The target was a secretion system C-terminal sorting domain-containing protein from Bacteroidota.

Target sequence, possibly a single domain: MDYKLNNYPNPFNESTVIEATIPENTSGEIIITDVTGKQVQRVVLSTSKNKVELQGNELGYGIFFYSLYINGEYIQTKKLIRIQ

Starting antibody Fv, numbered sequentially along each chain: VH: DVQLQESGPSLVKPSQTLSLTCSVTGDSISRDDQSWIRKFPGNRLEYMGYVSSSGRTKYNPSLKSRISITRDTSKNQYYLDLNSVTTEDTATYYCANPHGIYWGQGTLVTVSA VL: DIVLTQSPATLSVTPGNSVSLSCRASQSIGDSLHWYQQKSHESPRLLIKFEDVKMSGIPSRFSGSGSGTDFTLSINSVETEDFGMYFCQQQEYRPWTFGGGTKLEIK

Predicted complex (target, then binder):
């Protein structure tokens, strides 16, 4: 299945929108980590709320990874870039 | 700081089950994903599978029903069971997280009569 | 399965010189290509994630580039501690696969 995990804009400064297709009767979770592997943010998605805005001021600048979980199963990771 | 250490037998006979333990220190595994990778003689690496923080598993189809990855959160341990081994399963086995940041030191398992 | 072909299989270099290691995927994997170093008797060490993102603590002489099917790991001014095996890995399509490796050895 293609969950279409993505964020736009990327790179971003003020905000970006993370989106994914969440199957019905499942729950979606995004874990954001820095390059050391430390979790820095968590976002919840659902079938009806498949887009969530992430505010830049909740992160530092630089490169992060965001990982999609569906019903607690790890699915996919992508790169998130915040610039000044 | 997270550390992983593999343990188990270094010699297994053909047709038996290879069973390994990955012990984790420095964090609780109830919120982590863990994977098993093996390196064959000749430096070929194979991603065997992983278990997610929820307990859900995903396996390399090449291992089909031979593989089982389980965990015990009370002991902070992950386990690999590989059934019906042959000499072709001789390899160094690593536990690691799926993101590649934490690796155990590896344990060589030889399958020989 | 996605096949990753690494070349050359062995690369002999005098310390101080620069090298490039190639990884080619059998189909496009976007930027989902990672590079590992493995020295003798050690575990793999993640150097580069997502083609060009250098992980924390990795020396500046390492860099990655490429996209789609063709990826390169560059080491500027190789040091004696850099000798060992280098593997690429893709995580775009399951099962996740590794390349066959490049051995970097002293000339």
């Amino acid at each position: 299945m293609d969950y279409k995990l993505n964020n736009y804009p990327n790179p971003f400064n003020e905000s970006t929108v993370i989106e994914a297709t969440i199957p019905e009767n499942t729950s979606g979770e995004i874990i954001i980590t820095d390059v050391t592997g430390k979790q820095v943010q968590r976002v919840v998605l659902s079938t009806s709320k498949n887009k969530v805005e992430l505010q830049g001021n909740e992160l530092g600048y630089g490169i992060f990874f965001y990982s999609l979980y569906i019903n607690g199963e790890y699915i996919q990771t992508k790169k998130l870039i915040r610039i000044q | 700081d997270v550390q992983l250490q593999e343990s188990g037998p270094s010699l297994v006979k053909p047709s038996q089950t290879l069973s390994l333990t990955c012990s984790v220190t420095g964090d609780s595994i109830s919120r982590d994903d863990q994977s098993w990778i093996r390196k064959f003689p000749g430096n070929r690496l194979e991603y065997m599978g992983y278990v997610s923080s929820s307990g859900r598993t995903k396996y390399n189809p090449s291992l089909k029903s031979r593989i089982s990855i389980t965990r015990d959160t009370s002991k902070n341990q992950y386990y690999l069971d590989l059934n019906s081994v042959t000499t072709e399963d001789t390899a160094t086995y690593y536990c690691a997280n799926p993101h590649g940041i934490y690796w155990g030191q590896g344990t060589l398992v030889t399958v020989s009569a | 399965d996605i096949v990753l072909t690494q070349s050359p299989a062995t690369l002999s270099v005098t310390p101080g010189n620069s090298v490039s290691l190639s990884c080619r995927a059998s189909q496009s994997i976007g930027d989902s290509l990672h590079w590992y170093q493995q020295k003798s008797h050690e575990s793999p060490r993640l150097l580069i994630k997502f083609e060009d993102v250098k992980m924390s603590g990795i020396p500046s002489r390492f860099s990655g580039s490429g996209s789609g099917t063709d990826f390169t790991l560059s080491i500027n001014s190789v040091e004696t501690e850099d000798f060992g095996m280098y593997f690429c890995q893709q995580q775009e399509y399951r099962p996740w696969t590794f390349g066959g490796g490049t051995k970097l050895e002293i000339k």

Nothing here was measured experimentally; all structures and binding effects are computational predictions.

## Variant 1

We begin with heavy-chain p.Ser52Lys and p.Pro98Thr, plus light-chain p.Arg94Gly. The serine and arginine had hydrogen-bonded to the backbone of target Tyr74, and the proline had rested against that residue. Predicted binding was much weaker. No reliable pose emerged, perhaps because several supports around one tyrosine changed together.

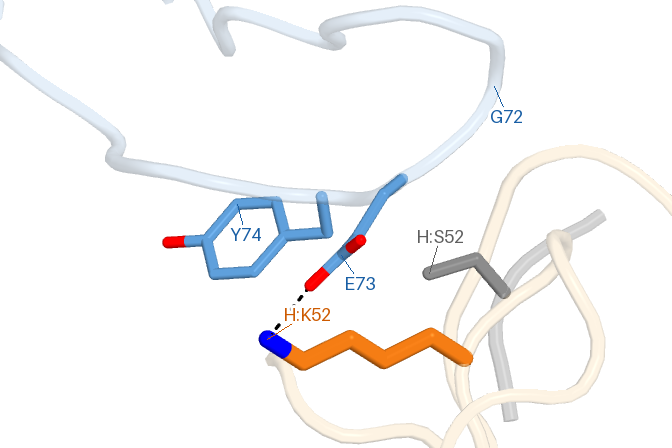
Heavy-chain p.Ser52Lys near target Gly72, Glu73 and Tyr74, with the old side chain gray, the new one orange and the target blue. Each close-up shows one of several predicted models, with close polar atoms joined by dashes; some don't hold up in repeat predictions, and the text doesn't count them.

## Variant 2

Next came heavy-chain p.Ser52Val, p.Ser54Val and p.Arg56Gln, all in CDR-H2. The original residues had hydrogen-bonded to the target backbone at Tyr74, Gly72 and Asn71, respectively. This variant badly underperformed in silico. Its placement was uncertain, possibly because valine lacks the hydroxyl that both serines offered.

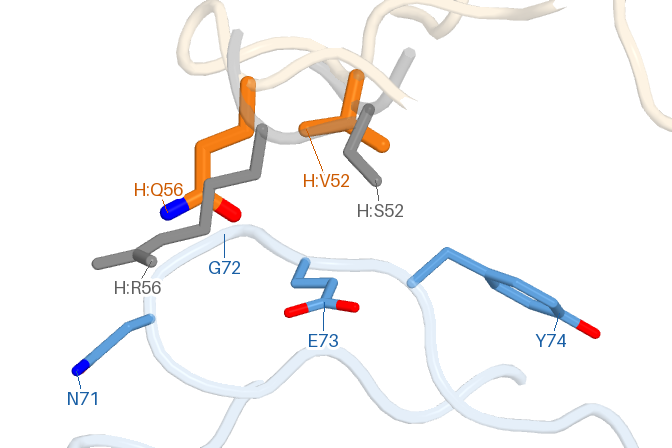
Heavy-chain p.Ser52Val and p.Arg56Gln beside target Asn71 through Tyr74.

## Variant 3

Heavy-chain p.Arg56Lys was paired with p.Tyr102Ser. The arginine had bonded to target Asn71's backbone and leaned on Glu73; the tyrosine had grazed target Thr36. The modelled interaction got stronger, and this became the parent. Lysine kept both contacts and the positive charge, while serine made no lasting contact, so the contacts leave the gain unexplained.

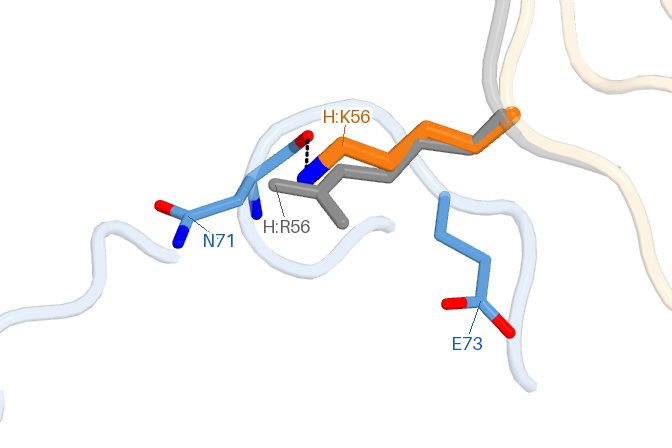
Heavy-chain p.Arg56Lys with target Asn71 and Glu73.

## Variant 4

Heavy-chain p.Ser53Thr and p.Ser54Arg replaced a serine skimming target Tyr69 and another bonded to Gly72's backbone. Predicted binding fell far below the parent's. Arginine lay against target Asn71 and Gly72, but that bond vanished, as did those from heavy-chain Ser52 and Lys56. The loop had probably been nudged out of alignment.

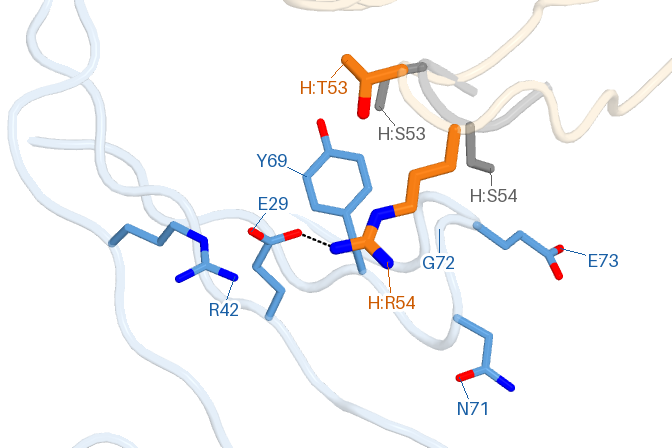
Heavy-chain p.Ser54Arg and p.Ser53Thr near target Tyr69, Asn71 and Gly72.

## Variant 5

Now consider heavy-chain p.Ser52Thr, p.Ser53Met, p.Lys58Arg and p.His99Ser. The old residues had, in order, bonded to target Tyr74's backbone, brushed Tyr69, formed a salt bridge with Glu73 and contacted Tyr74. Predicted binding was essentially unchanged, and the parent stayed. Threonine and methionine met target Tyr69, threonine bonded to Gly72's backbone, and arginine kept the bridge. Those gains may have offset lost packing around Tyr74.

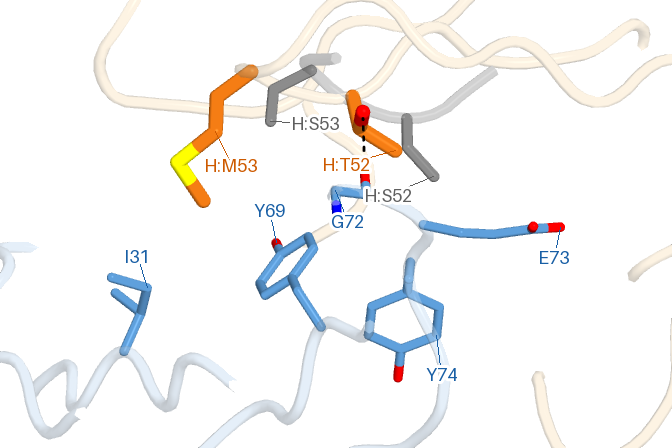
Heavy-chain p.Ser52Thr and p.Ser53Met near target Tyr69, Gly72 and Tyr74.

## Variant 6

Heavy-chain p.Ser54Leu accompanied light-chain p.Phe50Asp and p.Glu92Asp. The serine had bonded to target Gly72, the phenylalanine in CDR-L2 had covered Phe65 and Thr77 through Lys79, and the glutamate had grazed Gln76 and Lys78. The modelled interaction got far weaker. With no trustworthy pose, one can only suspect the cost of burying a charge against target Phe65.

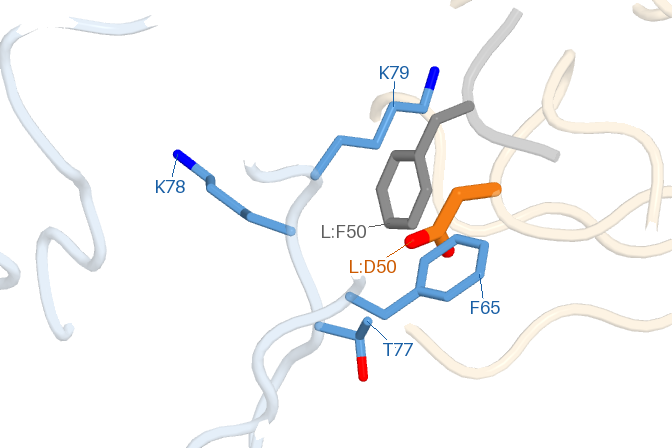
Light-chain p.Phe50Asp with target Phe65, Thr77, Lys78 and Lys79.

## Variant 7

Heavy-chain p.Ser54Glu and light-chain p.Phe50Trp revisited the contacts with target Gly72 and Phe65, respectively. This pair was predicted to bind much more weakly. The complex could not be placed convincingly; tryptophan may have been too bulky, or glutamate unwelcome near target Glu29.

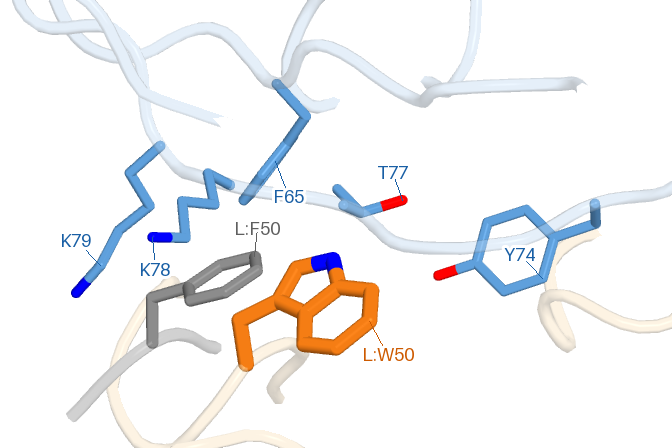
Light-chain p.Phe50Trp near target Phe65, Thr77 and Lys79.

## Variant 8

Heavy-chain p.Ile101Phe and light-chain p.Glu92Pro changed residues that had only skirted the target, at Thr36 and Gln76 respectively. The variant underperformed the parent by a wide margin in silico. Proline met target Gln76, but the antibody shifted, and heavy-chain Asp33 left target Tyr69 for a position near Glu73. Bringing like charges together probably hurt.

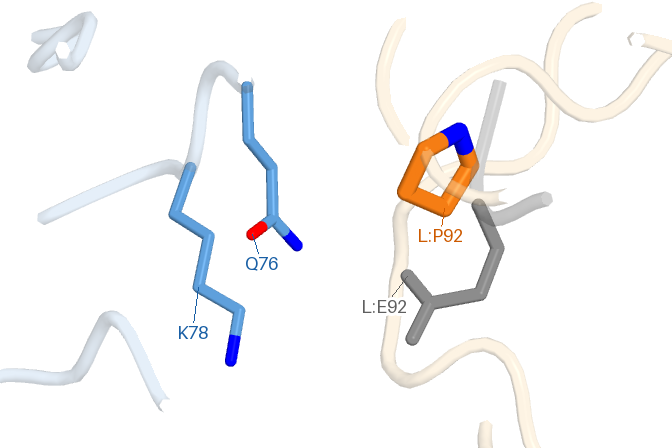
Light-chain p.Glu92Pro with target Gln76 and Lys78.

## Variant 9

In CDR-L3, light-chain p.Arg94Trp and p.Trp96Leu replaced an arginine bonded to the backbone of target Tyr74 and Ile75, and a tryptophan packed against Tyr74. Predicted binding was much weaker. Neither replacement held on to the target, and the pose moved, suggesting that the original pair helped anchor this strand.

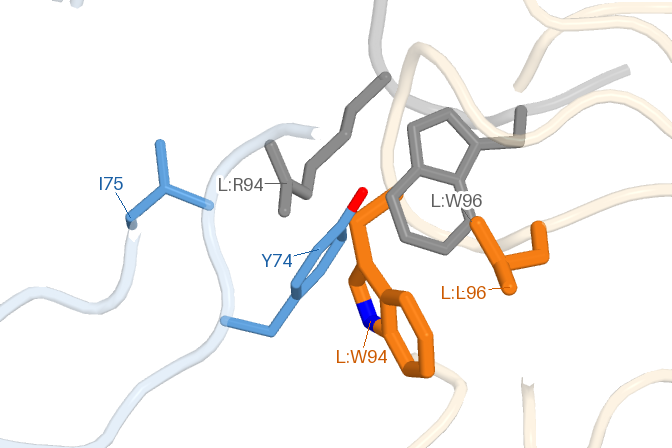
Light-chain p.Arg94Trp and p.Trp96Leu beside target Tyr74 and Ile75.

## Variant 10

Light-chain p.Val53Gly and p.Trp96Val came next. The valine had nestled among target Ile63, Phe65 and Lys79, and the tryptophan against Tyr74. The modelled interaction weakened sharply. No dependable pose was found, plausibly because both edits stripped away hydrophobic surface.

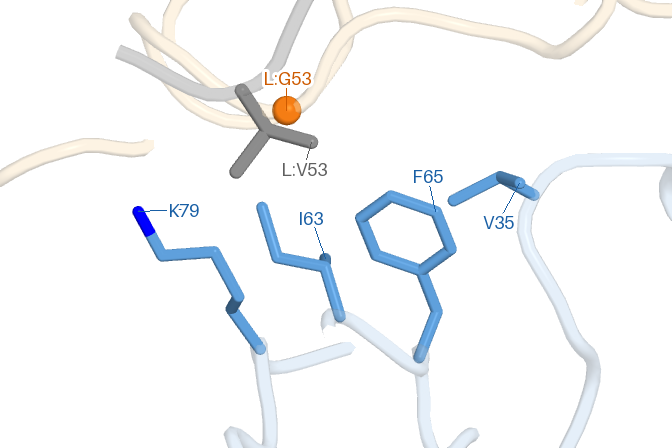
Light-chain p.Val53Gly near target Ile63, Phe65 and Lys79.

## Variant 11

Heavy-chain p.Ser52Pro, p.Lys56Arg and p.Lys58Thr changed three residues contacting target Glu73, while light-chain p.Phe50Thr changed the ring over target Phe65. In silico, the variant roughly matched the parent, which was kept. The heavy-chain replacements only brushed the target, but light-chain Thr50 retained contact with target Phe65 and a backbone bond to Lys79. A new salt bridge from heavy-chain Arg31 to target Glu29 may have compensated.

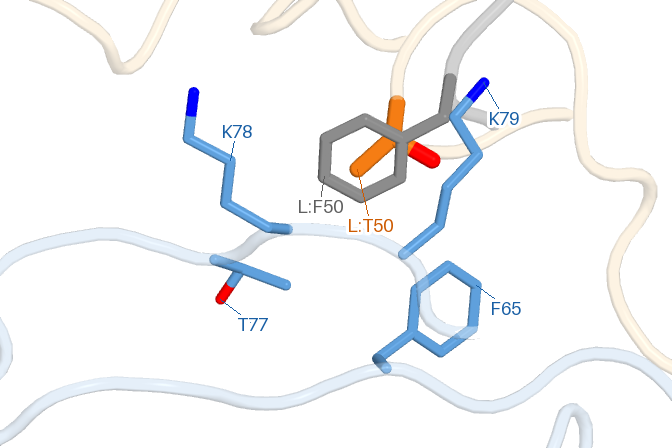
Light-chain p.Phe50Thr with target Phe65, Thr77 and Lys79.

## Variant 12

Take heavy-chain p.Asp33Glu and p.Lys56Tyr. The aspartate had bonded to target Tyr69 and touched Tyr74; the lysine had bonded to Asn71 and touched Glu73. Predicted binding dropped steeply. Glutamate kept the Tyr69 bond but lost Tyr74, and the new tyrosine lost Asn71. Removing a positive charge beside target Glu73 may have contributed.

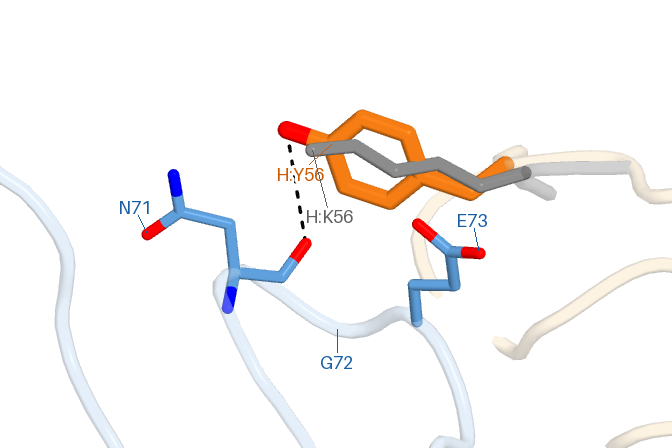
Heavy-chain p.Lys56Tyr near target Asn71, Gly72 and Glu73.

## Variant 13

Here the edits were heavy-chain p.Asp32Arg, p.Ser52Thr, p.Pro98Met and p.His99Phe. The aspartate had lacked a steady partner, while the others had all engaged target Tyr74. The variant outperformed the parent in silico and replaced it. Arginine bonded to target Gln39, and threonine met Tyr69 and Gly72's backbone. Methionine and phenylalanine in CDR-H3 packed against target Tyr74, plausibly giving its ring better hydrophobic cover, though no edit was tested alone.

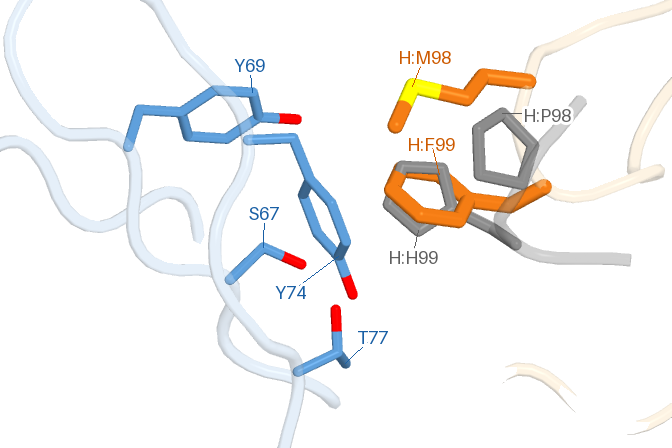
Heavy-chain p.His99Phe and p.Pro98Met near target Tyr69, Tyr74 and Thr77.

## Variant 14

Heavy-chain p.Lys56Gln, p.Lys58His and p.Met98Phe replaced the two lysines at target Glu73 and the methionine against Tyr74. The variant was predicted to bind more weakly. Glutamine gained a bond to target Asn71, but the salt bridge disappeared. The new phenylalanine contacted target Tyr74 while heavy-chain Phe99 left it, so crowding and lost charge were both possible causes.

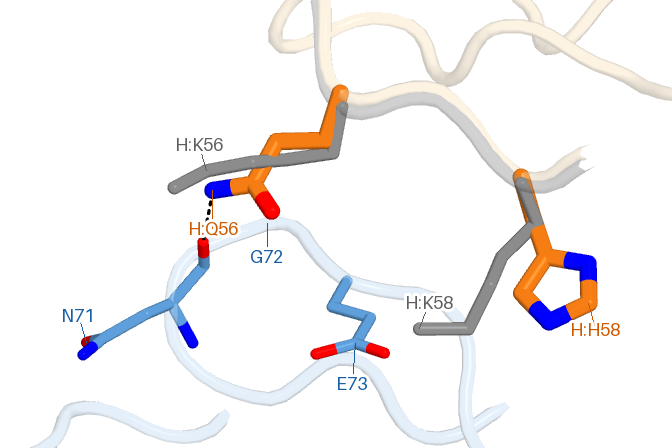
Heavy-chain p.Lys56Gln and p.Lys58His with target Asn71, Gly72 and Glu73.

## Variant 15

Heavy-chain p.Arg32Thr, p.Asp33Ile and p.Lys56Asn joined light-chain p.Met55Val. The old residues had engaged target Gln39, Tyr69, Glu73 and Val35, respectively. The modelled interaction became far weaker. Threonine and valine lost touch with the target, isoleucine packed against Tyr69 without a hydrogen bond, and asparagine bonded to Asn71 but left Glu73. These losses probably added up.

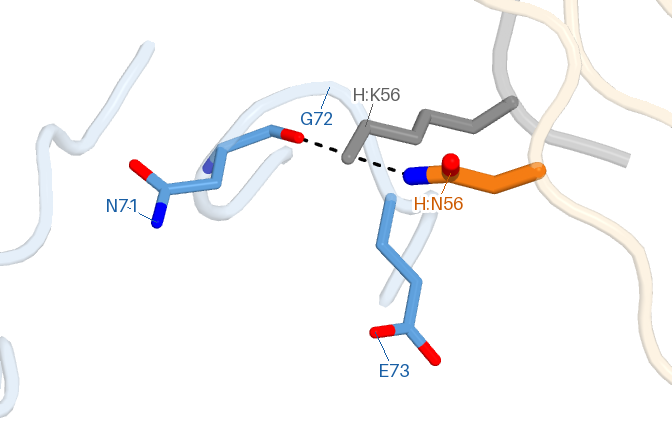
Heavy-chain p.Lys56Asn beside target Asn71, Gly72 and Glu73.

## Variant 16

Heavy-chain p.Ser54Phe, p.Lys58Arg and p.Phe99His came with light-chain p.Met55Gln. Their predecessors had contacted target Gly72, Glu73, Tyr74, and Val35 with Phe65, respectively. Predicted binding held about level, so the parent remained. The new phenylalanine spread across target Glu29, Ile31, Tyr69 and Gly72, arginine and histidine kept the existing partners, and glutamine bonded to Val35's backbone. Packing lost at target Gly37, Phe65 and Lys79 may have cancelled the gains.

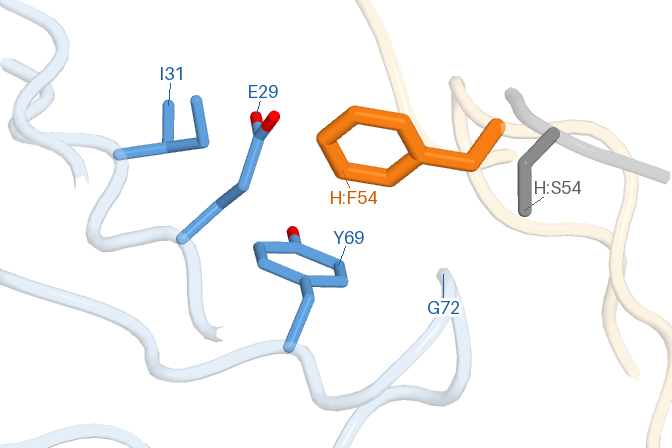
Heavy-chain p.Ser54Phe with target Glu29, Ile31, Tyr69 and Gly72.

## Variant 17

Heavy-chain p.Ser53Leu and p.Ser54Phe were combined with light-chain p.Met55Gln. The first serine had no stable contact, the second had bonded to target Gly72, and the methionine had touched Val35 and Phe65. Predicted binding was stronger, and all three edits were kept. Leucine settled against target Tyr69, phenylalanine covered Glu29, Arg42, Tyr69 and Gly72, and glutamine just grazed Val35. Compared with variant 16, adding the leucine or retaining heavy-chain Lys58 and Phe99 presumably made the difference.

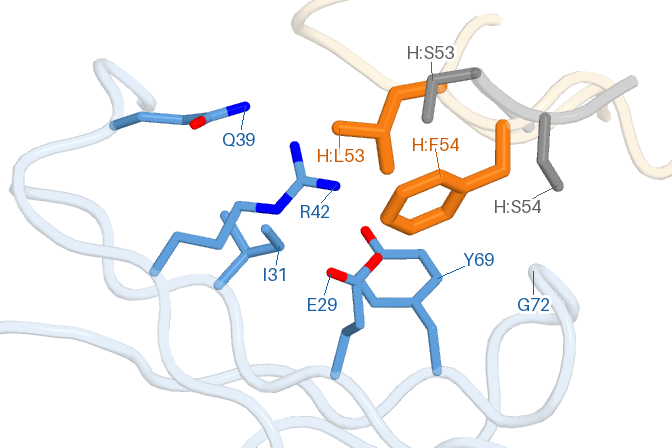
Heavy-chain p.Ser54Phe and p.Ser53Leu near target Glu29, Arg42, Tyr69 and Gly72.

## What the predictions favored

Variant 17, carrying the edits of variants 3 and 13 as well, was the best design overall. Its interface was modelled confidently, and it was predicted to bind far more tightly than the starting antibody.

Final sequence: VH: DVQLQESGPSLVKPSQTLSLTCSVTGDSISRRDQSWIRKFPGNRLEYMGYVTLFGKTKYNPSLKSRISITRDTSKNQYYLDLNSVTTEDTATYYCANMFGISWGQGTLVTVSA VL: DIVLTQSPATLSVTPGNSVSLSCRASQSIGDSLHWYQQKSHESPRLLIKFEDVKQSGIPSRFSGSGSGTDFTLSINSVETEDFGMYFCQQQEYRPWTFGGGTKLEIK

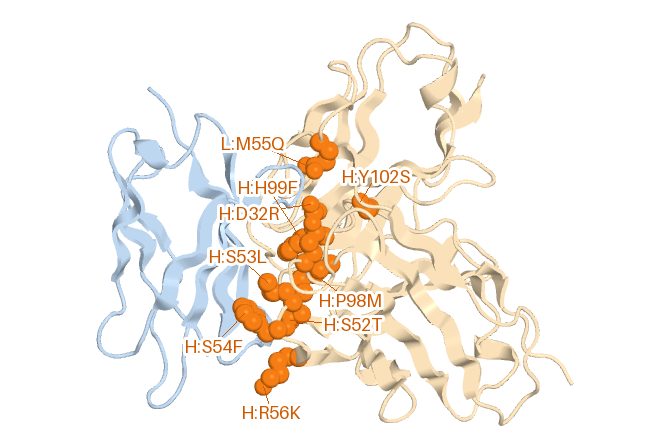
The final complex, with the target pale blue, the binder pale orange and side chains that differ from the start as orange spheres.

So what did this target want? The predictions favored hydrophobic cover for its aromatic residues. Heavy-chain Tyr50, Met98 and Phe99 and light-chain Trp96 surrounded target Tyr74. Heavy-chain Thr52, Leu53 and Phe54 covered target Tyr69, and light-chain Phe50 and Val53 covered target Phe65.

Around that packing, they favored complementary polar groups: heavy-chain Lys56 and Lys58 at target Glu73, light-chain Asp31 and Asp52 at target Lys79, and heavy-chain Asp33 bonded to target Tyr69. Heavy-chain Arg32 and light-chain Arg94 reached the target backbone at Thr36 and Tyr74.

Because edits came in groups, the cautions are tentative. The predictions argued against shrinking light-chain Val53 or Trp96, replacing light-chain Arg94 or heavy-chain Asp33, removing the positive charge at heavy-chain position 56, and placing a charge at heavy-chain position 54 or light-chain position 50.